Designing a nanobody against a PqqD family protein

The target is a PqqD family protein from an unclassified Microbacterium, possibly one domain of it.

Target sequence: MTAGFRVTDRVGVIDEGEVLYAATLPRGPIVVLEGTAALVWREACSGPADTLVERITPLVDAGSIDIAGSVTTFMEDLVARGLLERT

Starting nanobody, numbered sequentially along the chain: QVQLVESGGGLVQAGDSLTLSCAASGRTLFITVMGWFRQHPGKEREFVASINGVSRKQYYADSVKGRFTISRDDVKNMVYLQMNSLKPEDTAVYYCAASNYPVSSIREDDFDYWGQGTQVTVSS

Predicted complex (target, then binder):
């Protein structure tokens, strides 16, 4: 099985396209993911972790920004918050 | 991994105007909200203003509405606070803050990154 990410049990997600809302139920704080953050969440949950950066790179206009480092830190934070977990 | 650097603070007279600037650098790809908080001597930090770079919505504390204006330059990764009609009560250290996950755009706990602060002093 290819390593990836999935939404943690007891996390509610409302995906409205441009904006994604996620929270640990029943009373966790609501996290609001907009723009690139929502895009990366969706790609992380729908494909292998080891291709995530390659799949994101053509979808964002980041110029010289360190996309790989930014995505890594972002995913680590979502896992640390208990919103996503590694599979 | 994100650095925020404030500038533009100083000593001014009541009724004067002042513009604060904040430059963001580093891993800024996911920053959605940038804003300003301030801390009066001996008090907790309080919200001043914020702006969401995706929705472009602006938020202000009641105490500054009509006098302060926040704006953002996404090309330069800058946020600005224009402070007009300054009062001695505005004297504080002003901190730039930024958030990847704006649970709210006004709560201190929802901001992930912080600058070191710039002093604004408004004399009578």

The structures and effects described here are computed predictions that no experiment has verified.

Problem: What happens when the binder takes p.Arg27Ser and p.Thr28Phe together in CDR1?

Solution: The pair is expected to reduce affinity, so the starting design remains the incumbent, the best so far. It trades a positive charge for a small hydroxyl and adds an aromatic ring, but neither design docks convincingly, so contacts cannot explain the loss.

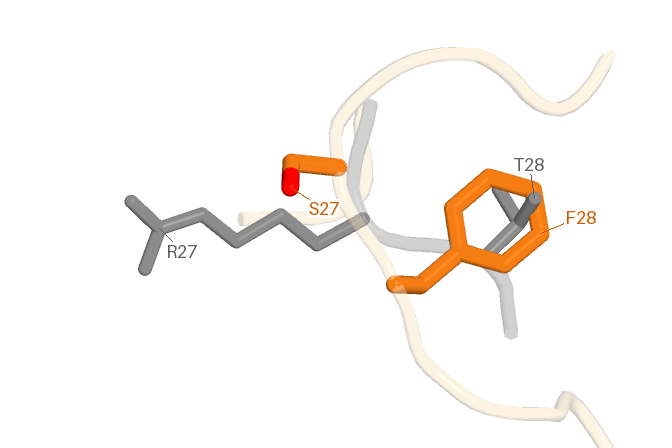
Swaps p.Arg27Ser and p.Thr28Phe, with the old binder overlaid on the new pose and old side chains gray, new ones orange and target residues blue, though none is near enough to appear. Only one of the repeated predictions is pictured each time, with dashes for its possible hydrogen bonds; the text follows the consensus of the predictions, so the two can differ.

Problem: Does p.Arg56Gly, in CDR2, make a difference?

Solution: It is expected to leave affinity about the same, and the incumbent stays. With or without this long, charged side chain, the binder's placement is uncertain.

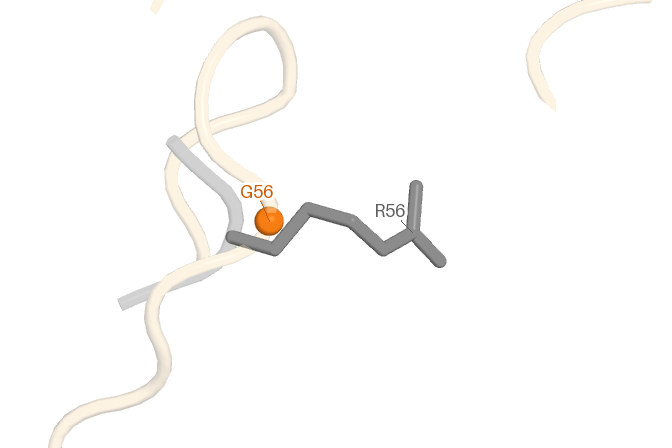
Swap p.Arg56Gly, with no target residue near enough to draw.

Problem: What of p.Val103Leu, a longer hydrophobic side chain in CDR3?

Solution: Affinity is expected to change little, and the swap is left behind. Where the valine had no reliable placement, leucine grazes target Ile30 and Val32, apparently too lightly to matter.

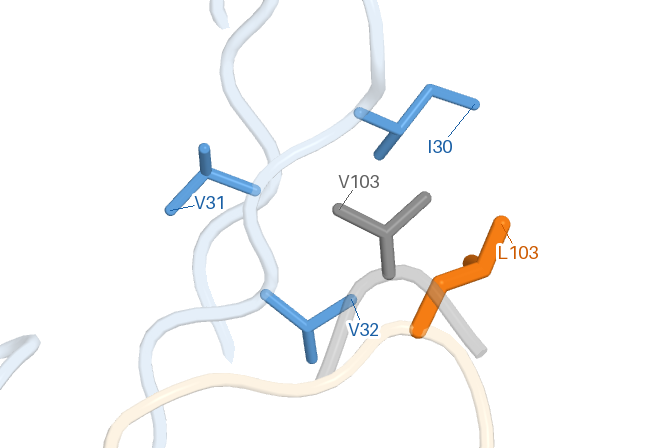
Swap p.Val103Leu beside target Ile30, Val31 and Val32.

Problem: How does the CDR3 swap p.Tyr101Lys fare?

Solution: It is expected to reduce affinity and is dropped. A flexible cation replaces an aromatic ring, but with both poses uncertain, no particular contact can be blamed.

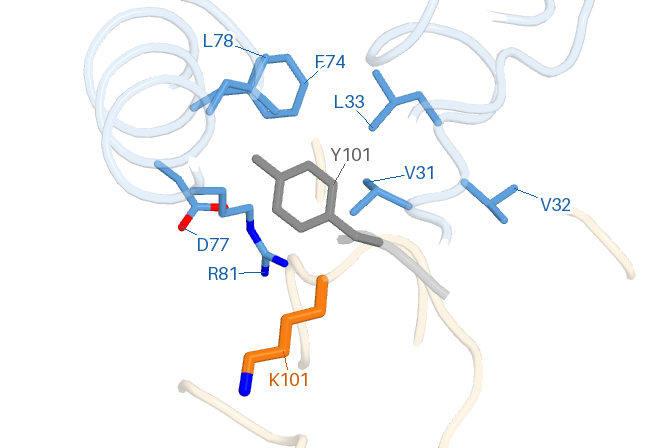
Swap p.Tyr101Lys with target Val31, Leu33, Phe74, Asp77 and Arg81.

Problem: Suppose CDR3 takes p.Tyr101Gly with p.Pro102Arg. What follows?

Solution: Reduced affinity is expected, and the incumbent holds. Adding glycine and removing proline could both loosen the loop, but neither design has a dependable pose, and the swaps cannot be judged separately.

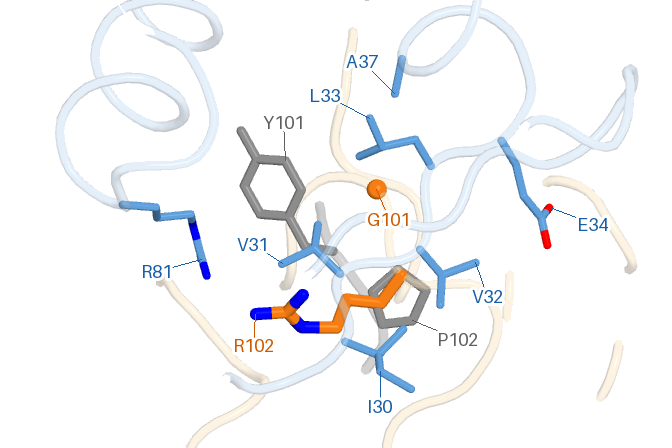
Swaps p.Tyr101Gly and p.Pro102Arg with target Ile30 through Glu34, Ala37 and Arg81.

Problem: What does p.Thr32Asn do in CDR1?

Solution: This swap is expected to enhance affinity, and the variant becomes the incumbent. The previously uncertain binder now has a defined pose, with its Asn32 hydrogen bonding to target Glu34. An amide reaches farther than threonine's hydroxyl, which may let it meet that carboxylate.

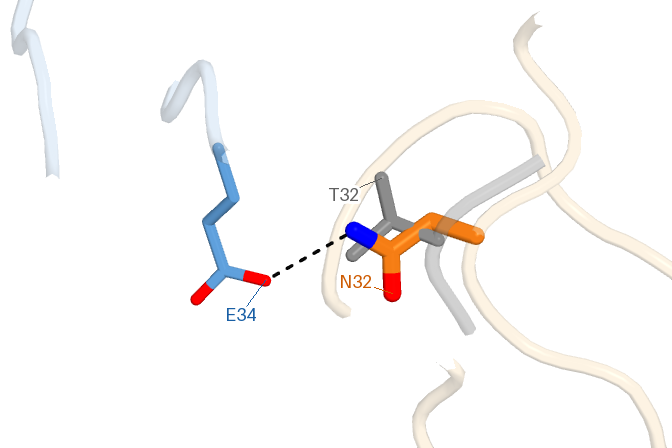
Swap p.Thr32Asn beside target Glu34.

Problem: With Asn32 in the binder, what comes of p.Phe30Leu and p.Val33Ala in CDR1?

Solution: Together they are expected to reduce affinity sharply, and neither is kept. The incumbent's Phe30 rests against target Thr36, Ala37, Val40, Ser70, Val71 and Phe74, while its Val33 makes no lasting contact. The variant has no reliable pose. Losing the ring is the obvious suspect, but shrinking Val33 could also disturb the binder's own packing.

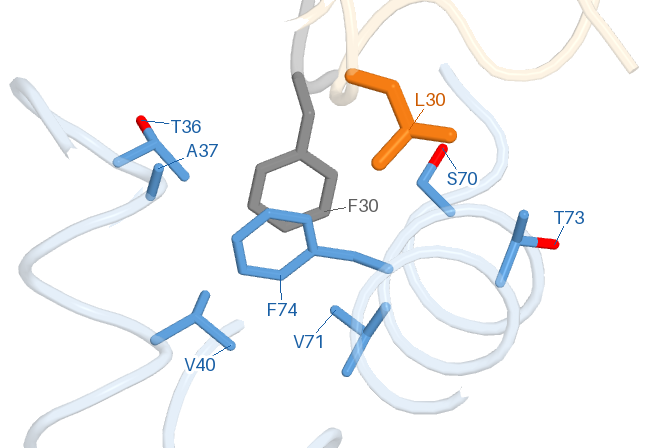
Swap p.Phe30Leu, overlaid on the earlier pose, with target Thr36, Ala37, Val40, Ser70, Val71 and Phe74.

Problem: What is the effect of p.Asp112Asn, which neutralizes a charge in CDR3?

Solution: A large reduction in affinity is expected, so the aspartate stays. Binder Asp112 has no persistent target contact here, yet the variant no longer docks convincingly. The contacts do not explain this.

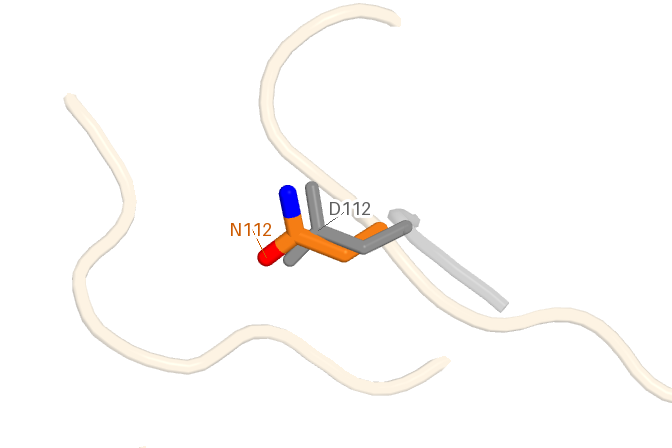
Swap p.Asp112Asn, with no target residue in drawing range.

Problem: How does a polar side chain do at CDR3 position 103, with p.Val103Asn?

Solution: It is expected to enhance affinity, and Asn103 joins Asn32 in the incumbent. The valine made no steady contact, whereas asparagine brushes target Ile30, Val31 and Val32. Such light contact explains little, though an amide could suit the exposed backbone of this strand better than valine or leucine.

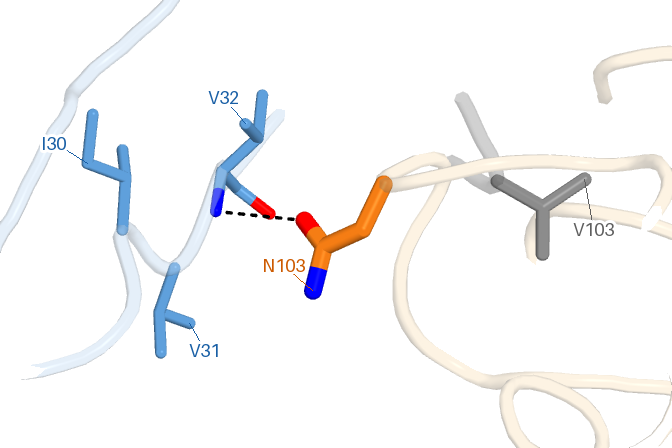
Swap p.Val103Asn beside target Ile30, Val31 and Val32.

Problem: What happens with an acid in CDR3, through p.Tyr101Glu?

Solution: The swap is expected to reduce affinity greatly and is discarded. Binder Tyr101 lies against target Val31, Leu33, Phe74 and Arg81 and hydrogen bonds to Asp77; with glutamate, the pose becomes uncertain. Since lysine also fared poorly, the position probably needs a ring with a polar tip more than either charge.

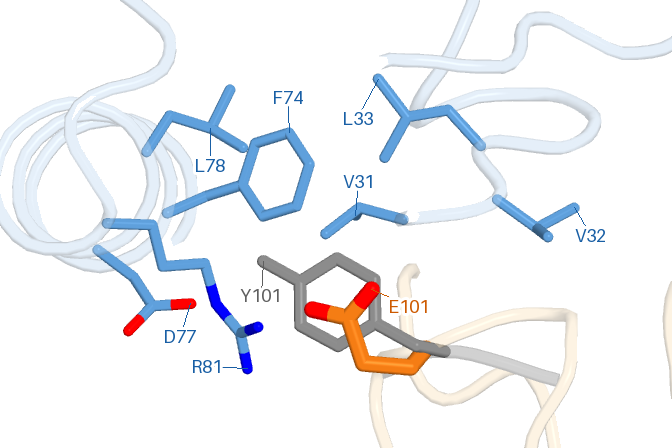
Swap p.Tyr101Glu, overlaid on the earlier pose, with target Val31, Leu33, Phe74, Asp77 and Arg81.

Problem: What does the CDR1 swap p.Phe30Leu do alone?

Solution: It is expected to reduce affinity steeply, so Phe30 remains. The binder's defined pose is lost, along with the ring's packing against target Thr36, Ala37, Val40, Ser70, Val71 and Phe74. Leucine is hydrophobic too, so size and flatness seem to matter. This swap could account for the earlier paired result, though p.Val33Ala is untested alone.

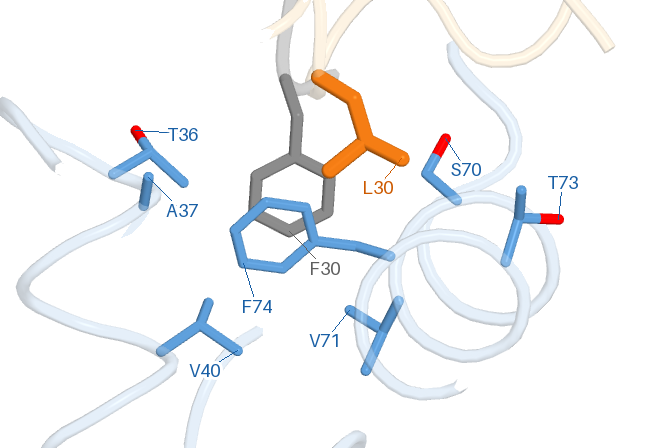
Swap p.Phe30Leu, overlaid on the earlier pose, among target Thr36, Ala37, Val40, Ser70, Val71 and Phe74.

Problem: How does p.Asp112Asn behave now that the binder carries Asn103?

Solution: Again it is expected to reduce affinity greatly, and the incumbent stands. The aspartate still lacks a steady partner on the target, and asparagine still leaves the pose uncertain. The charge may help shape CDR3, but the contacts cannot tell us.

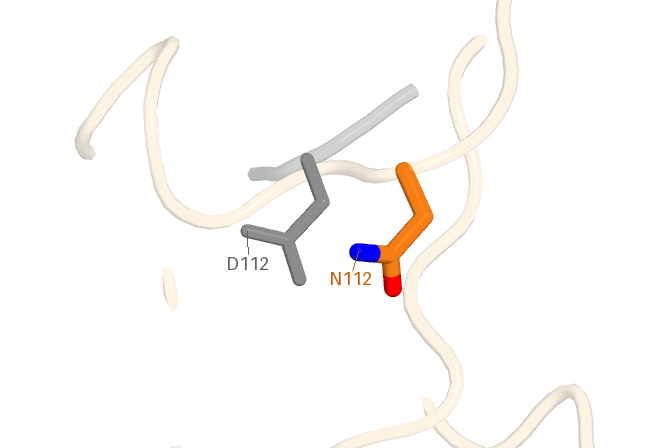
Swap p.Asp112Asn, shown without target residues because none lies close enough.

Problem: And p.Phe30Arg, a long, charged side chain in CDR1?

Solution: Much reduced affinity is expected, and the swap is set aside. Phenylalanine's fit against the target helices around Ala37, Val40, Val71 and Phe74 gives way to no dependable pose. As with leucine, the ring is gone, and a charge is probably costly on this largely nonpolar patch.

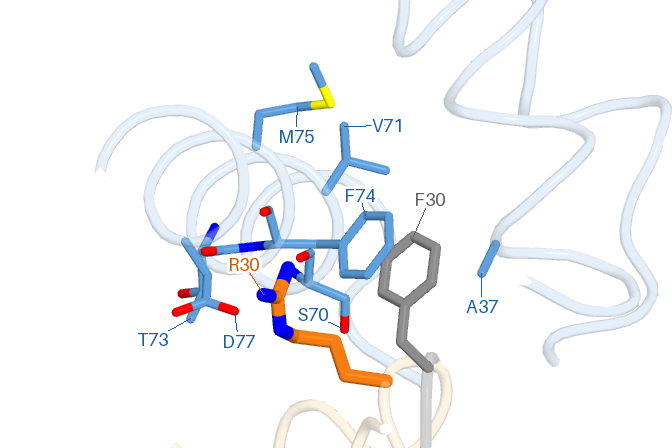
Swap p.Phe30Arg, overlaid on the earlier pose, with target Ala37, Ser70, Val71, Phe74 and Asp77.

Problem: What results from combining p.Asn100Tyr and p.Pro102Ala in CDR3?

Solution: The pair is expected to enhance affinity greatly, and both swaps enter the incumbent. Binder Asn100 only skimmed target Phe74, whereas Tyr100 presses against Phe74 and Asp77. Binder Ala102 keeps proline's packing on target Val32 and Glu34 and adds a hydrogen bond between its backbone and that of Val32. A broader ring and a backbone NH, which proline lacks, are both plausible contributors, and neither is tested alone.

Elsewhere, binder Leu29 moves from target Thr36 to Ala62, and binder Asn103 settles against target Val31. The gain comes even though binder Arg27 loses a salt bridge to target Asp66 and binder Asp112 nears the like-charged target Asp77.

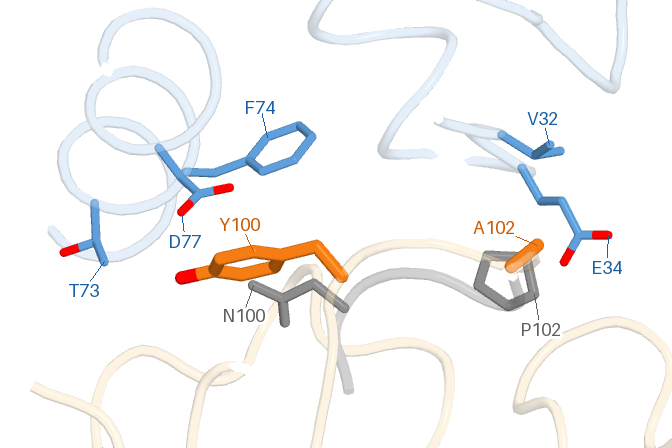
Swaps p.Asn100Tyr and p.Pro102Ala with target Val32, Glu34, Thr73, Phe74 and Asp77.

Problem: What about p.Val54Lys in CDR2 together with p.Asn103Thr in CDR3?

Solution: This variant is expected to reduce affinity and is not adopted. Binder Lys54 leans on target Glu34 as valine did, with no salt bridge despite the opposite charges. The incumbent's Asn103 hydrogen bonds to the backbone of target Ile30 and Val32 and nestles against Val31 and Val32; threonine merely brushes that strand. Those lost bonds are a likely cause, though the lysine may contribute.

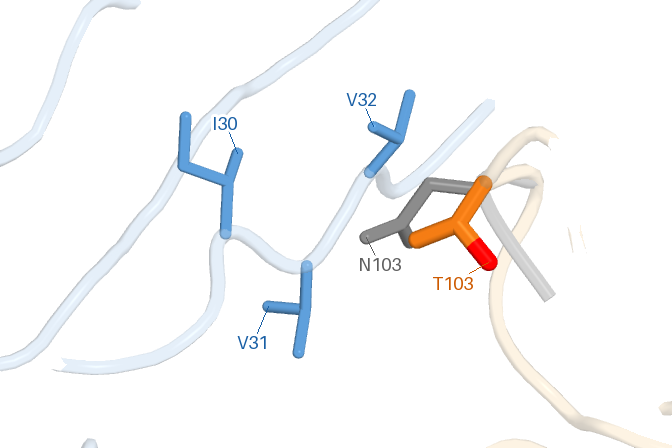
Swap p.Asn103Thr beside target Ile30, Val31 and Val32.

Problem: Does p.Lys57Arg change anything in CDR2?

Solution: Affinity is expected to stay about level, and the incumbent keeps its lysine. Both side chains are positive, and neither makes sustained contact with the target.

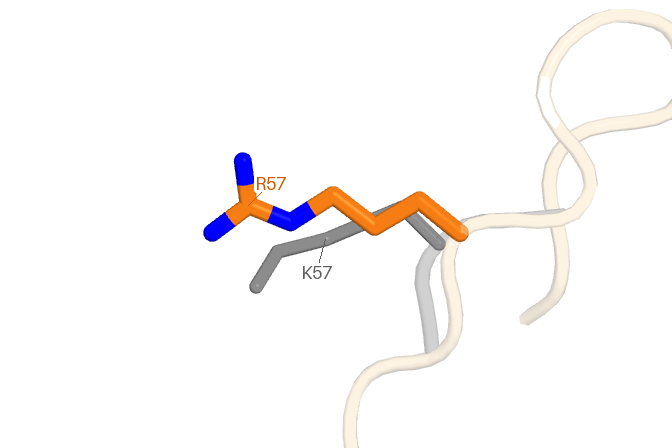
Swap p.Lys57Arg, with no target residue close enough to show.

Problem: How does the binder respond to p.Leu29Tyr in CDR1 with p.Tyr101Asn in CDR3?

Solution: The pair is expected to reduce affinity markedly, and neither swap survives. Binder Leu29 sits against target Ala62, Ile67 and Ser70. Tyrosine keeps the backbone hydrogen bond to Ser70 and spreads over target Thr36, Val60, Ala62, Ile65 and Ile67. Binder Asn101 still meets target Val31 and gains a hydrogen bond to the Val32 backbone, but gives up tyrosine's packing on Leu33, Phe74, Leu78 and Arg81 and its bond to Asp77.

Around them, binder Tyr100 reaches target Leu33 and Leu78 and binder Phe30 reaches target Ile67, while binder Asn103 loses its packing on target Val31 and its bond to Val32. Binder Asp112 moves away from target Asp77. Removing Tyr101 probably outweighs the gains, consistent with earlier variants, but Tyr29 cannot be judged separately.

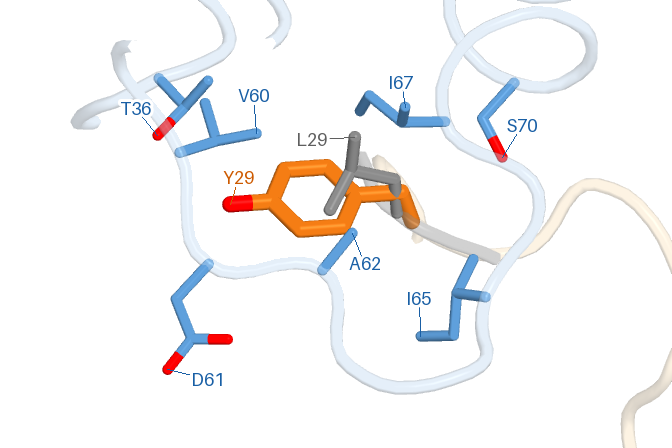
Swap p.Leu29Tyr with target Thr36, Val60, Ala62, Ile65, Ile67 and Ser70.

Problem: What follows from p.Arg27Met in CDR1 and p.Asn103Trp in CDR3?

Solution: A large drop in affinity is expected, leaving the incumbent in place. Binder Met27 keeps arginine's packing on target Gly69 and Ser70 but loses its hydrogen bond to Thr73. Binder Trp103 retains contact with target Val31 but forfeits asparagine's bonds to the strand backbone. Binder Tyr101 gains packing on target Asp77, apparently too little to compensate. Both swaps remove hydrogen bonds, so either could be responsible.

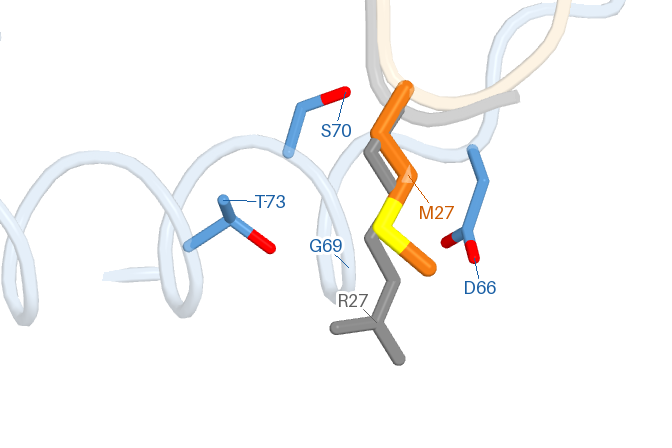
Swap p.Arg27Met with target Asp66, Gly69, Ser70 and Thr73.

Problem: What does p.Arg27Ile do by itself in CDR1?

Solution: It is expected to reduce affinity severely and is not carried forward. Arginine lay along target Gly69 and Ser70 and bonded to Thr73; isoleucine finds no steady contact. Binder Leu29 also loses its packing and backbone bond to target Ser70, and binder Asn32 its bond to target Glu34. Arginine's reach and polar tip may therefore help hold the whole loop in place.

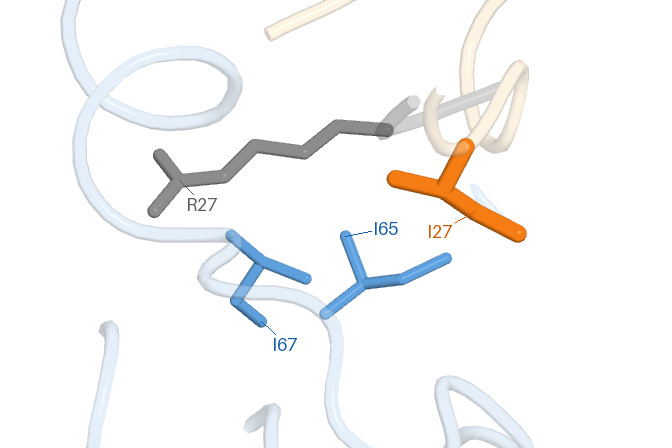
Swap p.Arg27Ile, with the old binder overlaid on the new pose, near target Ile65 and Ile67.

The best design overall carries p.Thr32Asn, p.Asn100Tyr, p.Pro102Ala and p.Val103Asn. It has a confidently modelled interface and is expected to enhance affinity greatly over the start.

Final sequence: QVQLVESGGGLVQAGDSLTLSCAASGRTLFINVMGWFRQHPGKEREFVASINGVSRKQYYADSVKGRFTISRDDVKNMVYLQMNSLKPEDTAVYYCAASYYANSSIREDDFDYWGQGTQVTVSS

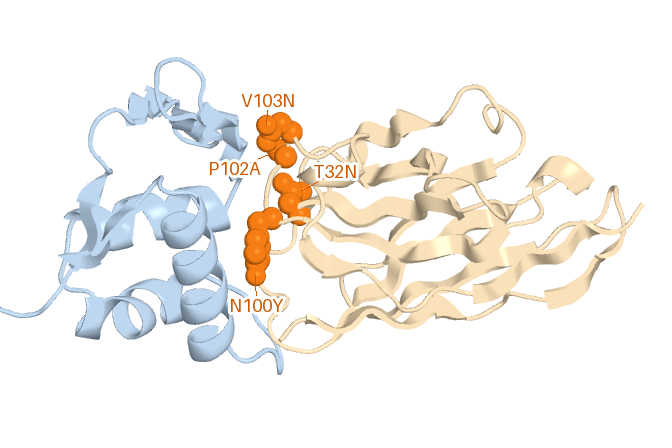
The final complex, with the target pale blue, the binder pale orange and side chains that differ from the start as orange spheres.

What does this target want from a binder? The predictions favor aromatic rings against its helices: binder Phe30 in the patch around target Ala37, Val40, Val71 and Phe74, and binder Tyr101 across target Val31, Leu33, Phe74, Leu78 and Arg81, bonding to Asp77. Along the target strand from Ile30 to Val32, they favor hydrogen bonds to the backbone, supplied by binder Asn103 and the main chain of Ala102. That alanine and the binder's Tyr100, against target Phe74 and Asp77, are supported only as a pair.

At the edges, the predictions favor an amide at binder position 32 facing target Glu34, and a long, polar-tipped Arg27 reaching target Thr73. The modelled interface also has binder Asn52 and Val54 meeting target Glu34, binder Gln1 bonding to target Thr73, and binder Leu29 against target Ala62, Ile67 and Ser70. Binder Asp112 is best kept: it forms a salt bridge with target Arg81 in the final model, despite lying near Asp77, although its earlier importance is unexplained.

The predictions argue against replacing the binder's rings at 30 and 101 with smaller or charged side chains, shortening Arg27 or neutralizing Asp112. More tentatively, they disfavor giving up the amide at 103. The swaps tried at binder positions 56 and 57 offer no predicted gain.